# Reshaping a nanobody against a HEPN domain-containing protein

The target was a HEPN domain-containing protein, possibly represented here by a single domain. Its binding site was a largely helical surface on which a hydrophobic patch lay beside positively charged side chains.

Target sequence: MDNSLLDYCNEMASITSSYPDLQNRNIVGRAYYHAFHHAKFHLDSRLDWIQTTTKGGVHMQLYSKLKGYDKEVSSITKLNAEKLYSKLNALKKLRTRADYKLESVITKEIANFSIEESKRISELFIEI

Starting nanobody sequence: EVQLVESGGGLVQAGGSLRLSCVASGIIDDDDFLAWYRQPPGNERDWVATILDEHTFSADSVKGRFTVSRDNAKNTLYLQMNSLEPEDTATYYCWDDDNRIWGQGTLVTVSS

Co-folded model of the target and the binder:
């Protein structure tokens, strides 16, 4: 799984922008996209998640599976599923605000958190 | 219809501590994006700290000195302010991002 999108986020974060709010919002969105697709790739590969009864798009289906994970039916434990859910959900909430709540203040600190949390999600899959 | 009421402001000497409270009239939970802002006299309102779920974020100027937290059972957001400096003098406001609501503010004055 390539990391080019996360690498791009780190490069953006190192640049002083005339549009810092917009830059931060873009970073939040890209970091979330990276984390979500890494998680989906690994979970689909390891958990064979062919179908779900949960309504909604790809994002909702992933979150419902993580939230409903009962125990070690797959290669991922309940504890790791809870960690992934917490991290992904925080990133998703930040992305939703960055994309749709234009009056919300998205700070550099929030953008940096999104980058680091996206990295931690990728690292979690290396360890499990 | 949600209202926010700040309390805990006052006069304190430099190096001192204060704990601000923000009580919400409605239910708050981990999904709420809640923040503290401050407005120094004659200046614009500045971001101080934000809490979302278990995660907190703070401005560089207060990092290590101020801690935001919440108690969902009491519908209350807190700001613990330690090692206060005269430049921390401001009216502190609670902000609920989802409802777009400010509290009335509580004045903190830090004397040298």
């Amino acid at each position: 799984m390539d990391n080019s999108l996360l690498d791009y986020c780190n490069e953006m974060a190192s640049i002083t922008s005339s549009y810092p709010d917009l830059q931060n919002r873009n970073i939040v969105g890209r970091a979330y996209y990276h984390a979500f697709h890494h998680a989906k790739f690994h979970l689909d590969s390891r958990l064979d998640w062919i179908q779900t009864t949960t309504k909604g798009g790809v994002h909702m289906q992933l979150y419902s599976k993580l939230k409903g994970y009962d125990k070690e039916v797959s290669s991922i434990t309940k504890l790791n599923a809870e960690k992934l859910y917490s991290k992904l959900n925080a990133l998703k909430k930040l992305r939703t605000r960055a994309d749709y709540k234009l009056e919300s203040v998205i700070t550099k600190e929030i953008a940096n958190f999104s980058i680091e949390e996206s990295k931690r999600i990728s690292e979690l899959f290396i360890e499990i | 219809e949600v209202q926010l009421v700040e309390s805990g402001g006052g006069l304190v000497q430099a190096g001192g501590s204060l704990r601000l409270s923000c009580v919400a009239s409605g239910i708050i939970d981990d999904d709420d994006f809640l923040a503290w802002y401050r407005q120094p006299p004659g200046n614009e309102r500045d971001w101080v700290a934000t809490i979302l779920d278990e995660h907190t974020f703070s401005a560089d100027s207060v990092k290590g000195r101020f801690t935001v937290s919440r108690d969902n059972a009491k519908n209350t957001l807190y700001l613990q302010m330690n090692s206060l400096e005269p430049e921390d003098t401001a009216t502190y406001y609670c902000w609920d991002d989802d409802n777009r609501i400010w509290g009335q503010g509580t004045l903190v004055t830090v004397s040298s």

Residues are numbered sequentially along each chain, without an antibody numbering scheme. At the start, the nanobody's Leu52, His55 and Phe57, in the binding loop CDR2, covered the patch formed by target Leu94, Ile110 and Phe113. Its Asp31 and Asp53 formed salt bridges with target Lys93, and its Asp97 and Asp98 did so with target Arg97.

All structures and binding outcomes described here were computational estimates, and none was measured. Each mutant was made from the best design so far, called the working design, and compared with it. Every change was in the nanobody.

## 1. L52S + D97A

The modelled interface deteriorated with L52S + D97A. Leu52 had rested against target Leu94, while Asp97 in CDR3 had made a salt bridge to target Arg97 and a hydrogen bond to target Ser104. The mutant could not be placed reliably, and the loss of either hydrophobic bulk or negative charge may have been responsible.

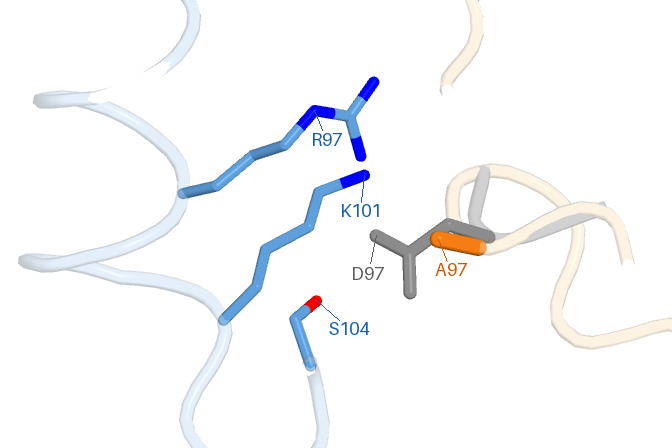
D97A is overlaid on the earlier pose, with the old side chain gray, the new one orange, and target Arg97, Lys101 and Ser104 blue. Here and below, any dashes link polar atoms that lie close in one sampled model; the discussion ignores those that don't recur across predictions.

## 2. D53P

D53P was predicted to be harmful. Asp53 in CDR2 had lain against target Lys93 and paired with its charge. Proline is uncharged and restricts the backbone, either of which could explain why no dependable binding arrangement emerged.

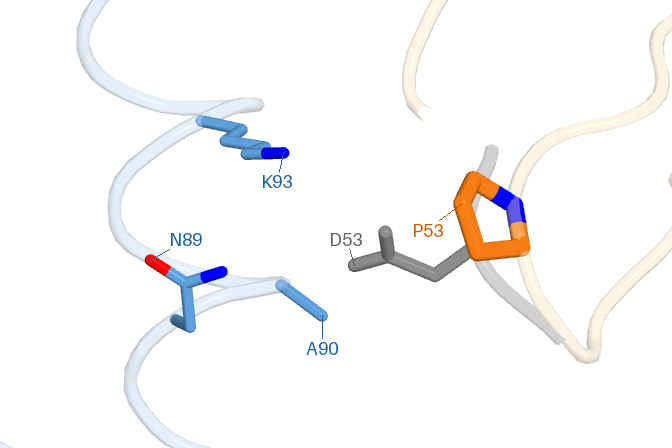
D53P is shown with target Asn89, Ala90 and Lys93.

## 3. H55N

With H55N, the modelled interface improved. Asparagine kept the contact that histidine had made with target Phe113, and nearby nanobody Phe57 gained one with target Leu94. The smaller side chain may have let CDR2 settle more closely over the hydrophobic patch. This mutant became the working design.

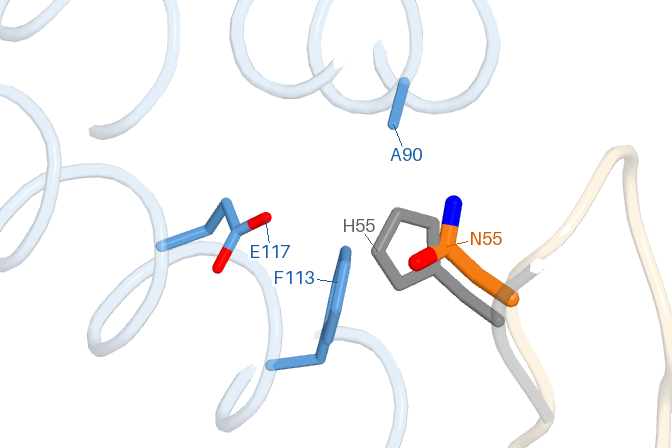
H55N is shown with target Ala90, Phe113 and Glu117.

## 4. D53A

The prediction for D53A was that it would be damaging. The salt bridge from Asp53 to target Lys93 disappeared, and alanine only grazed the lysine. Since alanine lacks proline's backbone constraint, the result suggested that the carboxylate itself was useful.

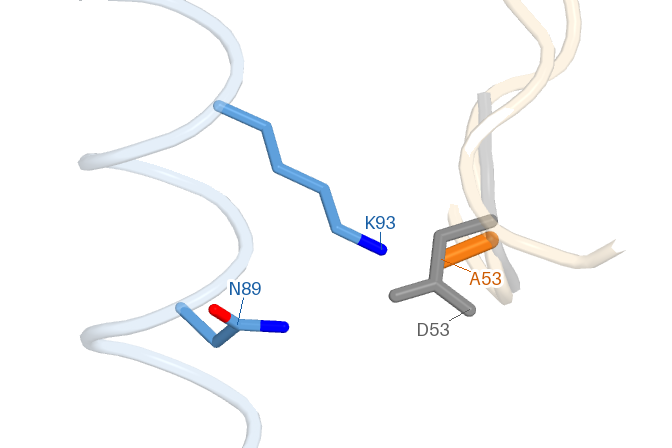
D53A appears beside target Asn89 and Lys93.

## 5. D97M + D98Y

Together, D97M + D98Y were predicted to be severely damaging. Both CDR3 aspartates had paired with target Arg97, with Asp98 also reaching target Lys101 and Asp97 bonding to target Ser104. No reliable complex was obtained. Bulky neutral side chains probably suited this basic surface poorly, although their separate effects could not be read from this mutant.

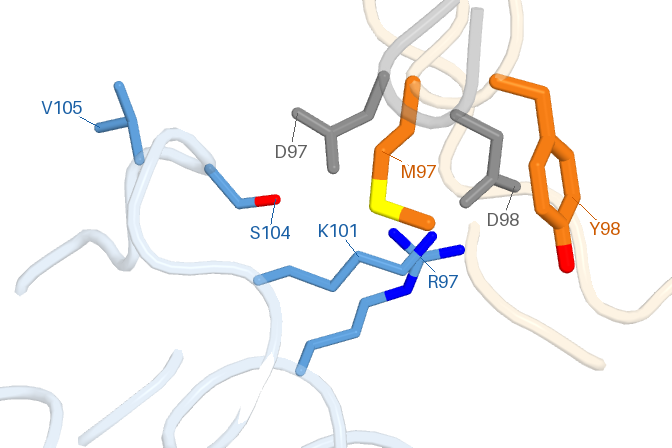
D97M + D98Y is overlaid on the earlier pose near target Arg97, Lys101, Ser104 and Val105.

## 6. F33N

F33N made the modelled interface deteriorate sharply. Phe33 in CDR1 had leaned against target Arg97 and Ile110. An aromatic ring offers a broad face to both arginine and aliphatic side chains, which a small polar amide probably could not replace. The mutant's position on the target was uncertain.

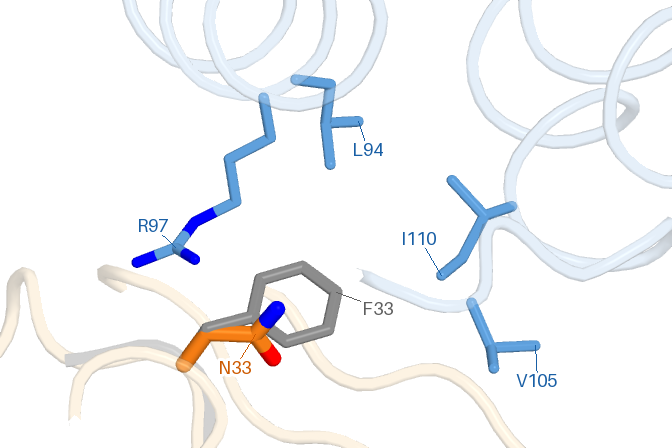
F33N is overlaid on the earlier pose near target Leu94, Arg97, Val105 and Ile110.

## 7. D53Y

D53Y was predicted to be very harmful. It removed the charge that had paired with target Lys93, and no trustworthy placement was found. The penalty exceeded that for alanine, perhaps because the large ring was also hard to accommodate.

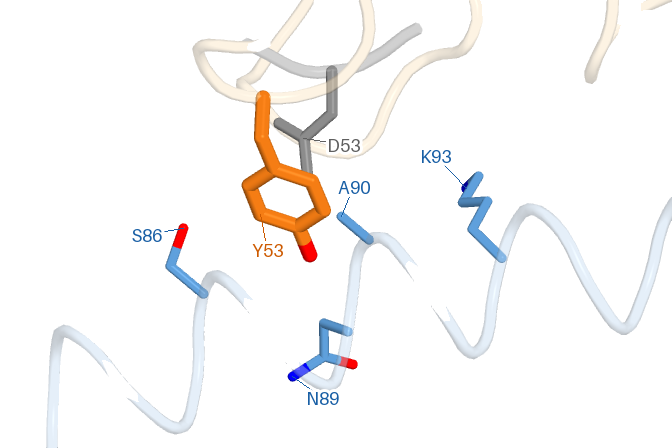
D53Y is shown with target Ser86, Asn89, Ala90 and Lys93.

## 8. R100M

The modelled interface deteriorated after R100M. Arg100 in CDR3 had formed a salt bridge with target Glu103 and a hydrogen bond to its backbone. Methionine still touched the glutamate but supplied neither interaction. Nanobody Asp97 gained a salt bridge and a backbone hydrogen bond to target Lys101, apparently without making up the loss.

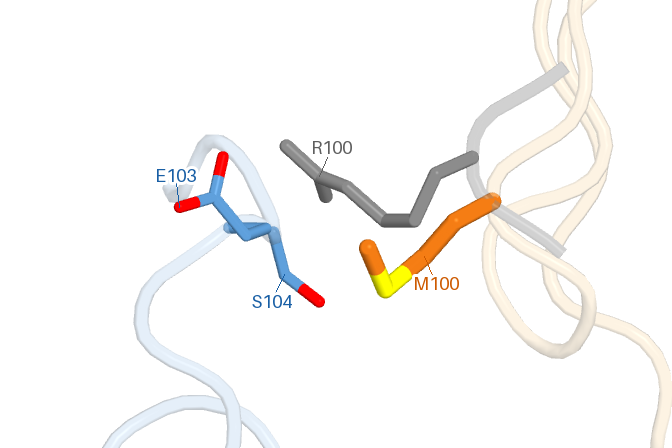
R100M appears beside target Glu103 and Ser104.

## 9. F33R

F33R was predicted to be highly damaging. The ring that had contacted target Arg97 and Ile110 gave way to a positive side chain beside an already basic surface, and the binding geometry was left unresolved. Repulsion may have contributed, but neutral asparagine had also fared badly, pointing to loss of the hydrophobic ring as the shared cause.

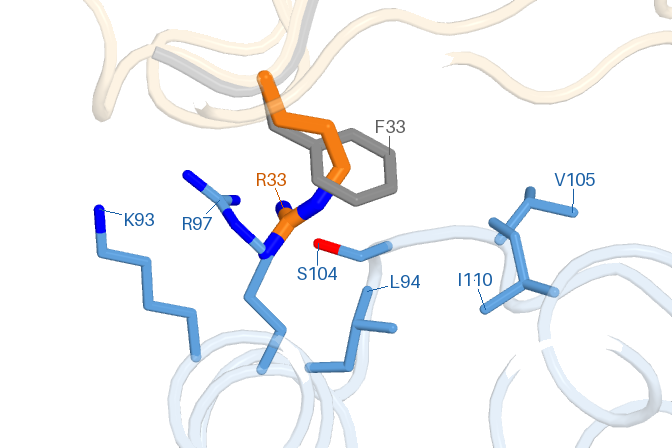
F33R is overlaid on the earlier pose near target Lys93, Leu94, Arg97, Ser104, Val105 and Ile110.

## 10. L52M

L52M was predicted to be advantageous. Methionine preserved leucine's contacts with target Lys93 and Leu94 and extended to target Ala90. Its longer, flexible chain may have followed the helix surface better while remaining hydrophobic. Elsewhere in the nanobody, Asp32 took over from Asp31 in pairing with target Lys93, and Phe57 lost its contact with target Leu94. L52M joined H55N in the working design.

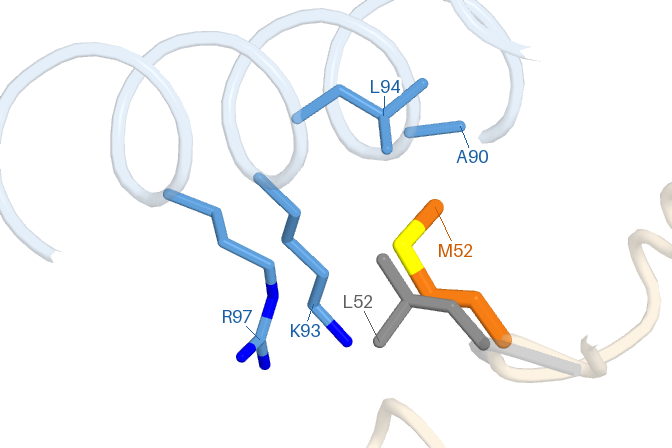
L52M is shown with target Ala90, Lys93, Leu94 and Arg97.

## 11. D98Y

On its own, D98Y caused the modelled interface to deteriorate greatly. Tyrosine could not reproduce the salt bridges from Asp98 to target Arg97 and Lys101, and the nanobody had no well-defined placement. This change could therefore have accounted for much of the damage in mutant 5, although that did not show D97M to be harmless.

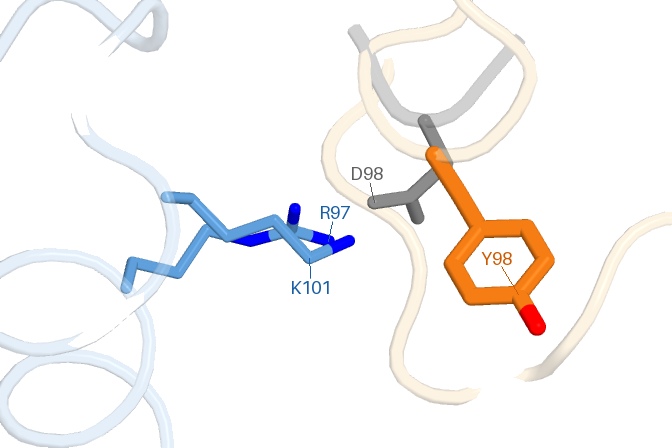
D98Y appears beside target Arg97 and Lys101.

## 12. F33D + D53R

The combination F33D + D53R was predicted to be extremely harmful. It put a carboxylate where the ring of Phe33 had met target Arg97 and Ile110, and reversed the charge with which Asp53 had attracted target Lys93. The complex could not be modelled with confidence. Both positions had already proved sensitive, so neither change could be singled out.

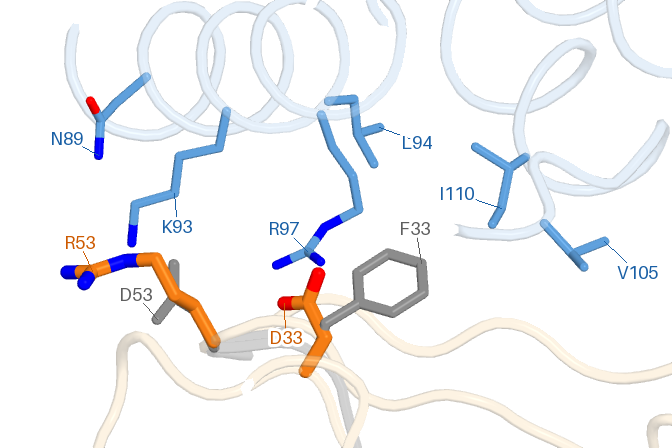
F33D + D53R is overlaid on the earlier pose near target Asn89, Lys93, Leu94, Arg97, Val105 and Ile110.

## 13. D32T

A large deterioration of the modelled interface followed D32T. Asp32 in CDR1 had paired with target Lys93, whereas threonine found no lasting partner. Nanobody Asp31 resumed its salt bridge to that lysine, but nanobody Phe33 lost contact with target Ile110. The neighboring aspartates thus seemed not to be interchangeable, possibly because Asp32 also helped position the ring.

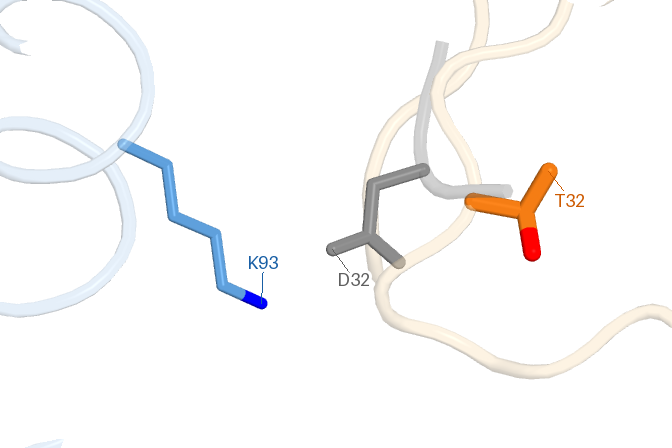
D32T is shown with target Lys93.

## 14. D53N

D53N was predicted to be strongly damaging. Asparagine resembles aspartate in shape but has no charge, and it made no persistent target contact. Target Lys93 lost its salt bridges to both nanobody Asp53 and Asp32, gaining only a contact with nanobody Asp31. This supported a role for the charge at position 53, though the contacts did not clearly explain why asparagine cost more than alanine had in an earlier working design.

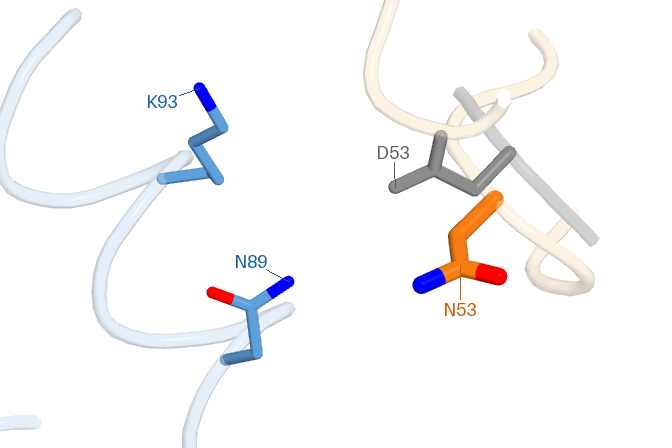
D53N appears beside target Asn89 and Lys93.

## 15. F57N + N99H

The modelled interface improved with F57N + N99H, and the nanobody shifted on the target. Phe57 had covered target Ile110 and Phe113, whereas Asn57 lay against target Glu116, a plausible neighbor for a polar amide. Position 99 in CDR3 had no sustained target contact before or after.

In the new arrangement, nanobody Asp31 engaged target Lys93 through a salt bridge and a backbone hydrogen bond, while nanobody Asp53 lost its salt bridge to that lysine. Nanobody Phe33 left target Arg97, and framework Trp47 left target Thr107. The benefit may have come from this overall repositioning and could not be assigned to either change alone. Both were carried into the working design.

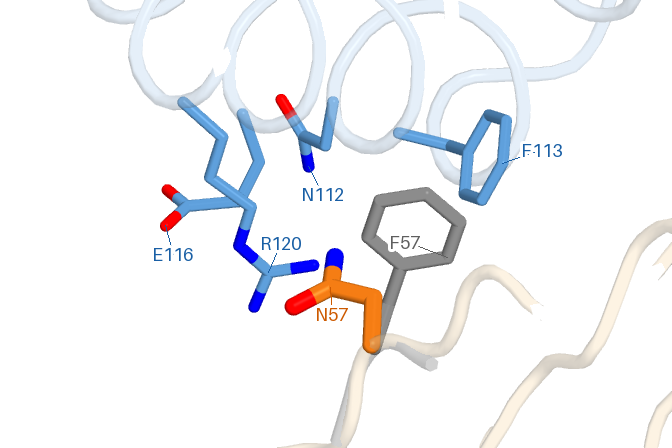
F57N is shown with the old nanobody overlaid on the new pose, near target Asn112, Phe113, Glu116 and Arg120.

## 16. F33M + T56I

F33M + T56I was predicted to be harmful. Met33 touched target Leu94, Ile110 and Phe113, as Phe33 had, and Ile56 in CDR2 kept the hydrogen bond from its backbone to target Arg120. Nanobody Asn57 even gained a contact with target Phe113. The contacts therefore did not explain the outcome, and either change could have caused it.

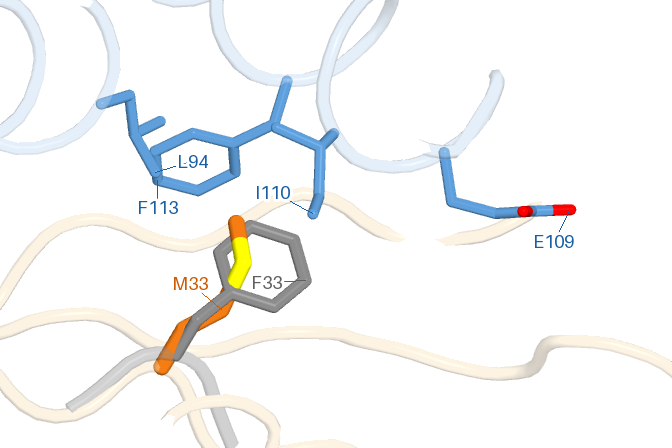
F33M is shown with target Leu94, Glu109, Ile110 and Phe113.

## 17. D97Q

With D97Q, the modelled interface deteriorated markedly. Glutamine exchanged the salt bridge to target Arg97 for a hydrogen bond to the backbone of target Val105 and a contact with target Ile110. Nanobody Asp98 picked up the arginine, but CDR1 suffered: Asp31 lost its backbone hydrogen bond to target Lys93, Asp32 its salt bridge there, and Phe33 its contact with target Leu94. The charge pair at position 97 may therefore have helped hold another loop against the target.

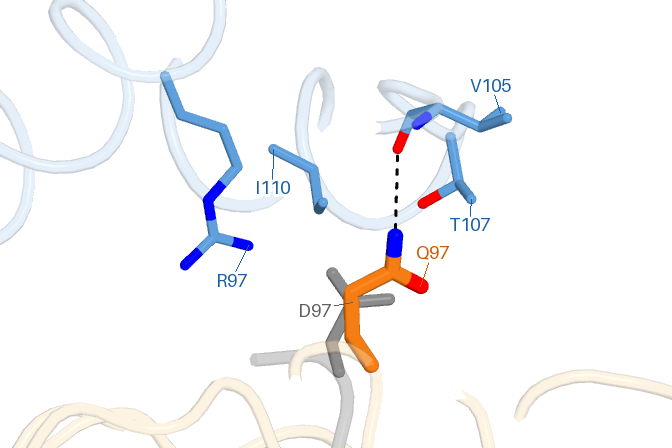
D97Q appears beside target Arg97, Val105, Thr107 and Ile110.

## 18. E54Y

E54Y was predicted to be tolerated, leaving the modelled interface about as good as before. Glu54 in CDR2 had rested against target Ser86, which tyrosine only brushed. That contact seemed to contribute little, and the working design kept its glutamate.

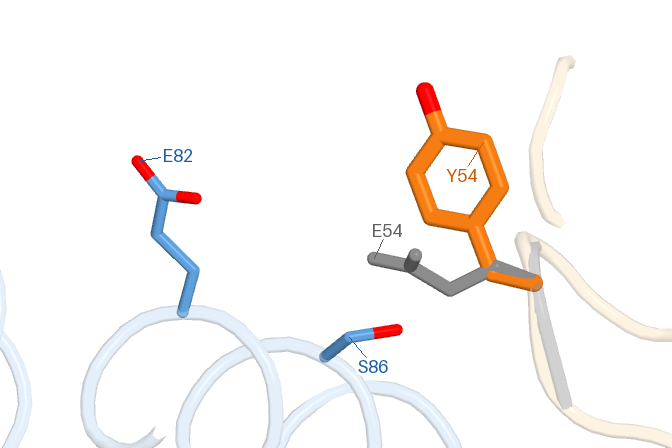
E54Y is shown with target Glu82 and Ser86.

## 19. N55V

N55V was predicted to be severely harmful. Asn55 had formed hydrogen bonds to target Ser86 and Lys87 while nestling against target Lys87, Phe113 and Glu117. Valine's branched, nonpolar side chain cannot make such bonds, a likely reason that no convincing binding arrangement was found.

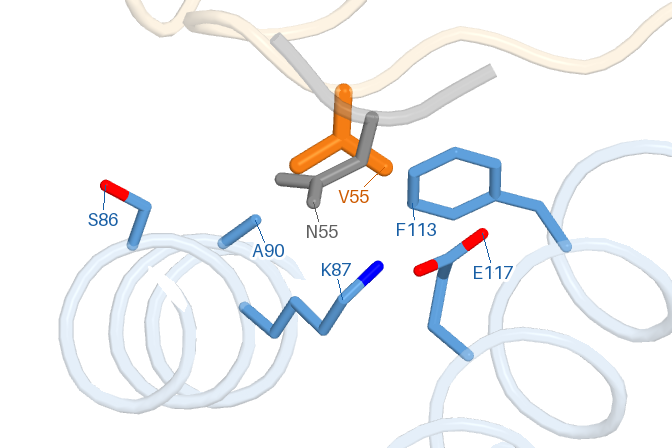
N55V is shown with target Ser86, Lys87, Ala90, Phe113 and Glu117.

## The resulting design and the target's preferences

The best design overall was mutant 15, which carried L52M + H55N + F57N + N99H. Its interface was modelled with confidence and was predicted to be far better than that of the starting nanobody.

Final nanobody sequence: EVQLVESGGGLVQAGGSLRLSCVASGIIDDDDFLAWYRQPPGNERDWVATIMDENTNSADSVKGRFTVSRDNAKNTLYLQMNSLEPEDTATYYCWDDDHRIWGQGTLVTVSS

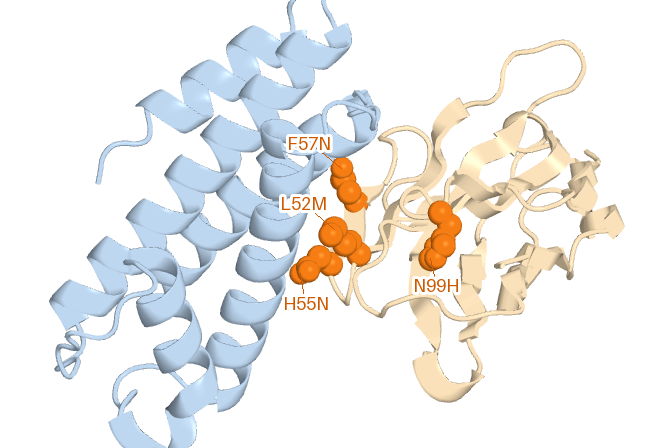
The whole final complex is shown with the target pale blue, the nanobody pale orange, and the side chains that differ from the start as orange spheres.

The predictions favored a binder that met the target's hydrophobic patch with large nonpolar side chains. In the final model, nanobody Phe33 covered target Leu94, Ile110 and Phe113, and the flexible Met52 spanned target Ala90, Lys93, Leu94 and Phe113. Beside them, a small polar amide was preferred at nanobody position 55, where it bonded to target Ser86 and Lys87. Nanobody Asn57 and His99 were supported only as a pair, while position 54 accepted tyrosine without benefit.

Around this core, the predictions favored aspartates facing the basic surface. Nanobody Asp31, Asp32 and Asp98 ended up paired with target Lys93, and Asp97 with target Arg97. Aspartate was also preferred at nanobody position 53, and arginine over methionine at 100, but both positions were tested only before the shift. Afterward, Asp53 bonded to target Ser86, and Arg100 lay near the like charge of target Arg97.

The changes to avoid, according to the predictions, were polar or charged replacements for nanobody Phe33, a nonpolar replacement such as valine for Asn55, and removal of the negative charge at positions 32, 53, 97 or 98, even with a side chain of similar size.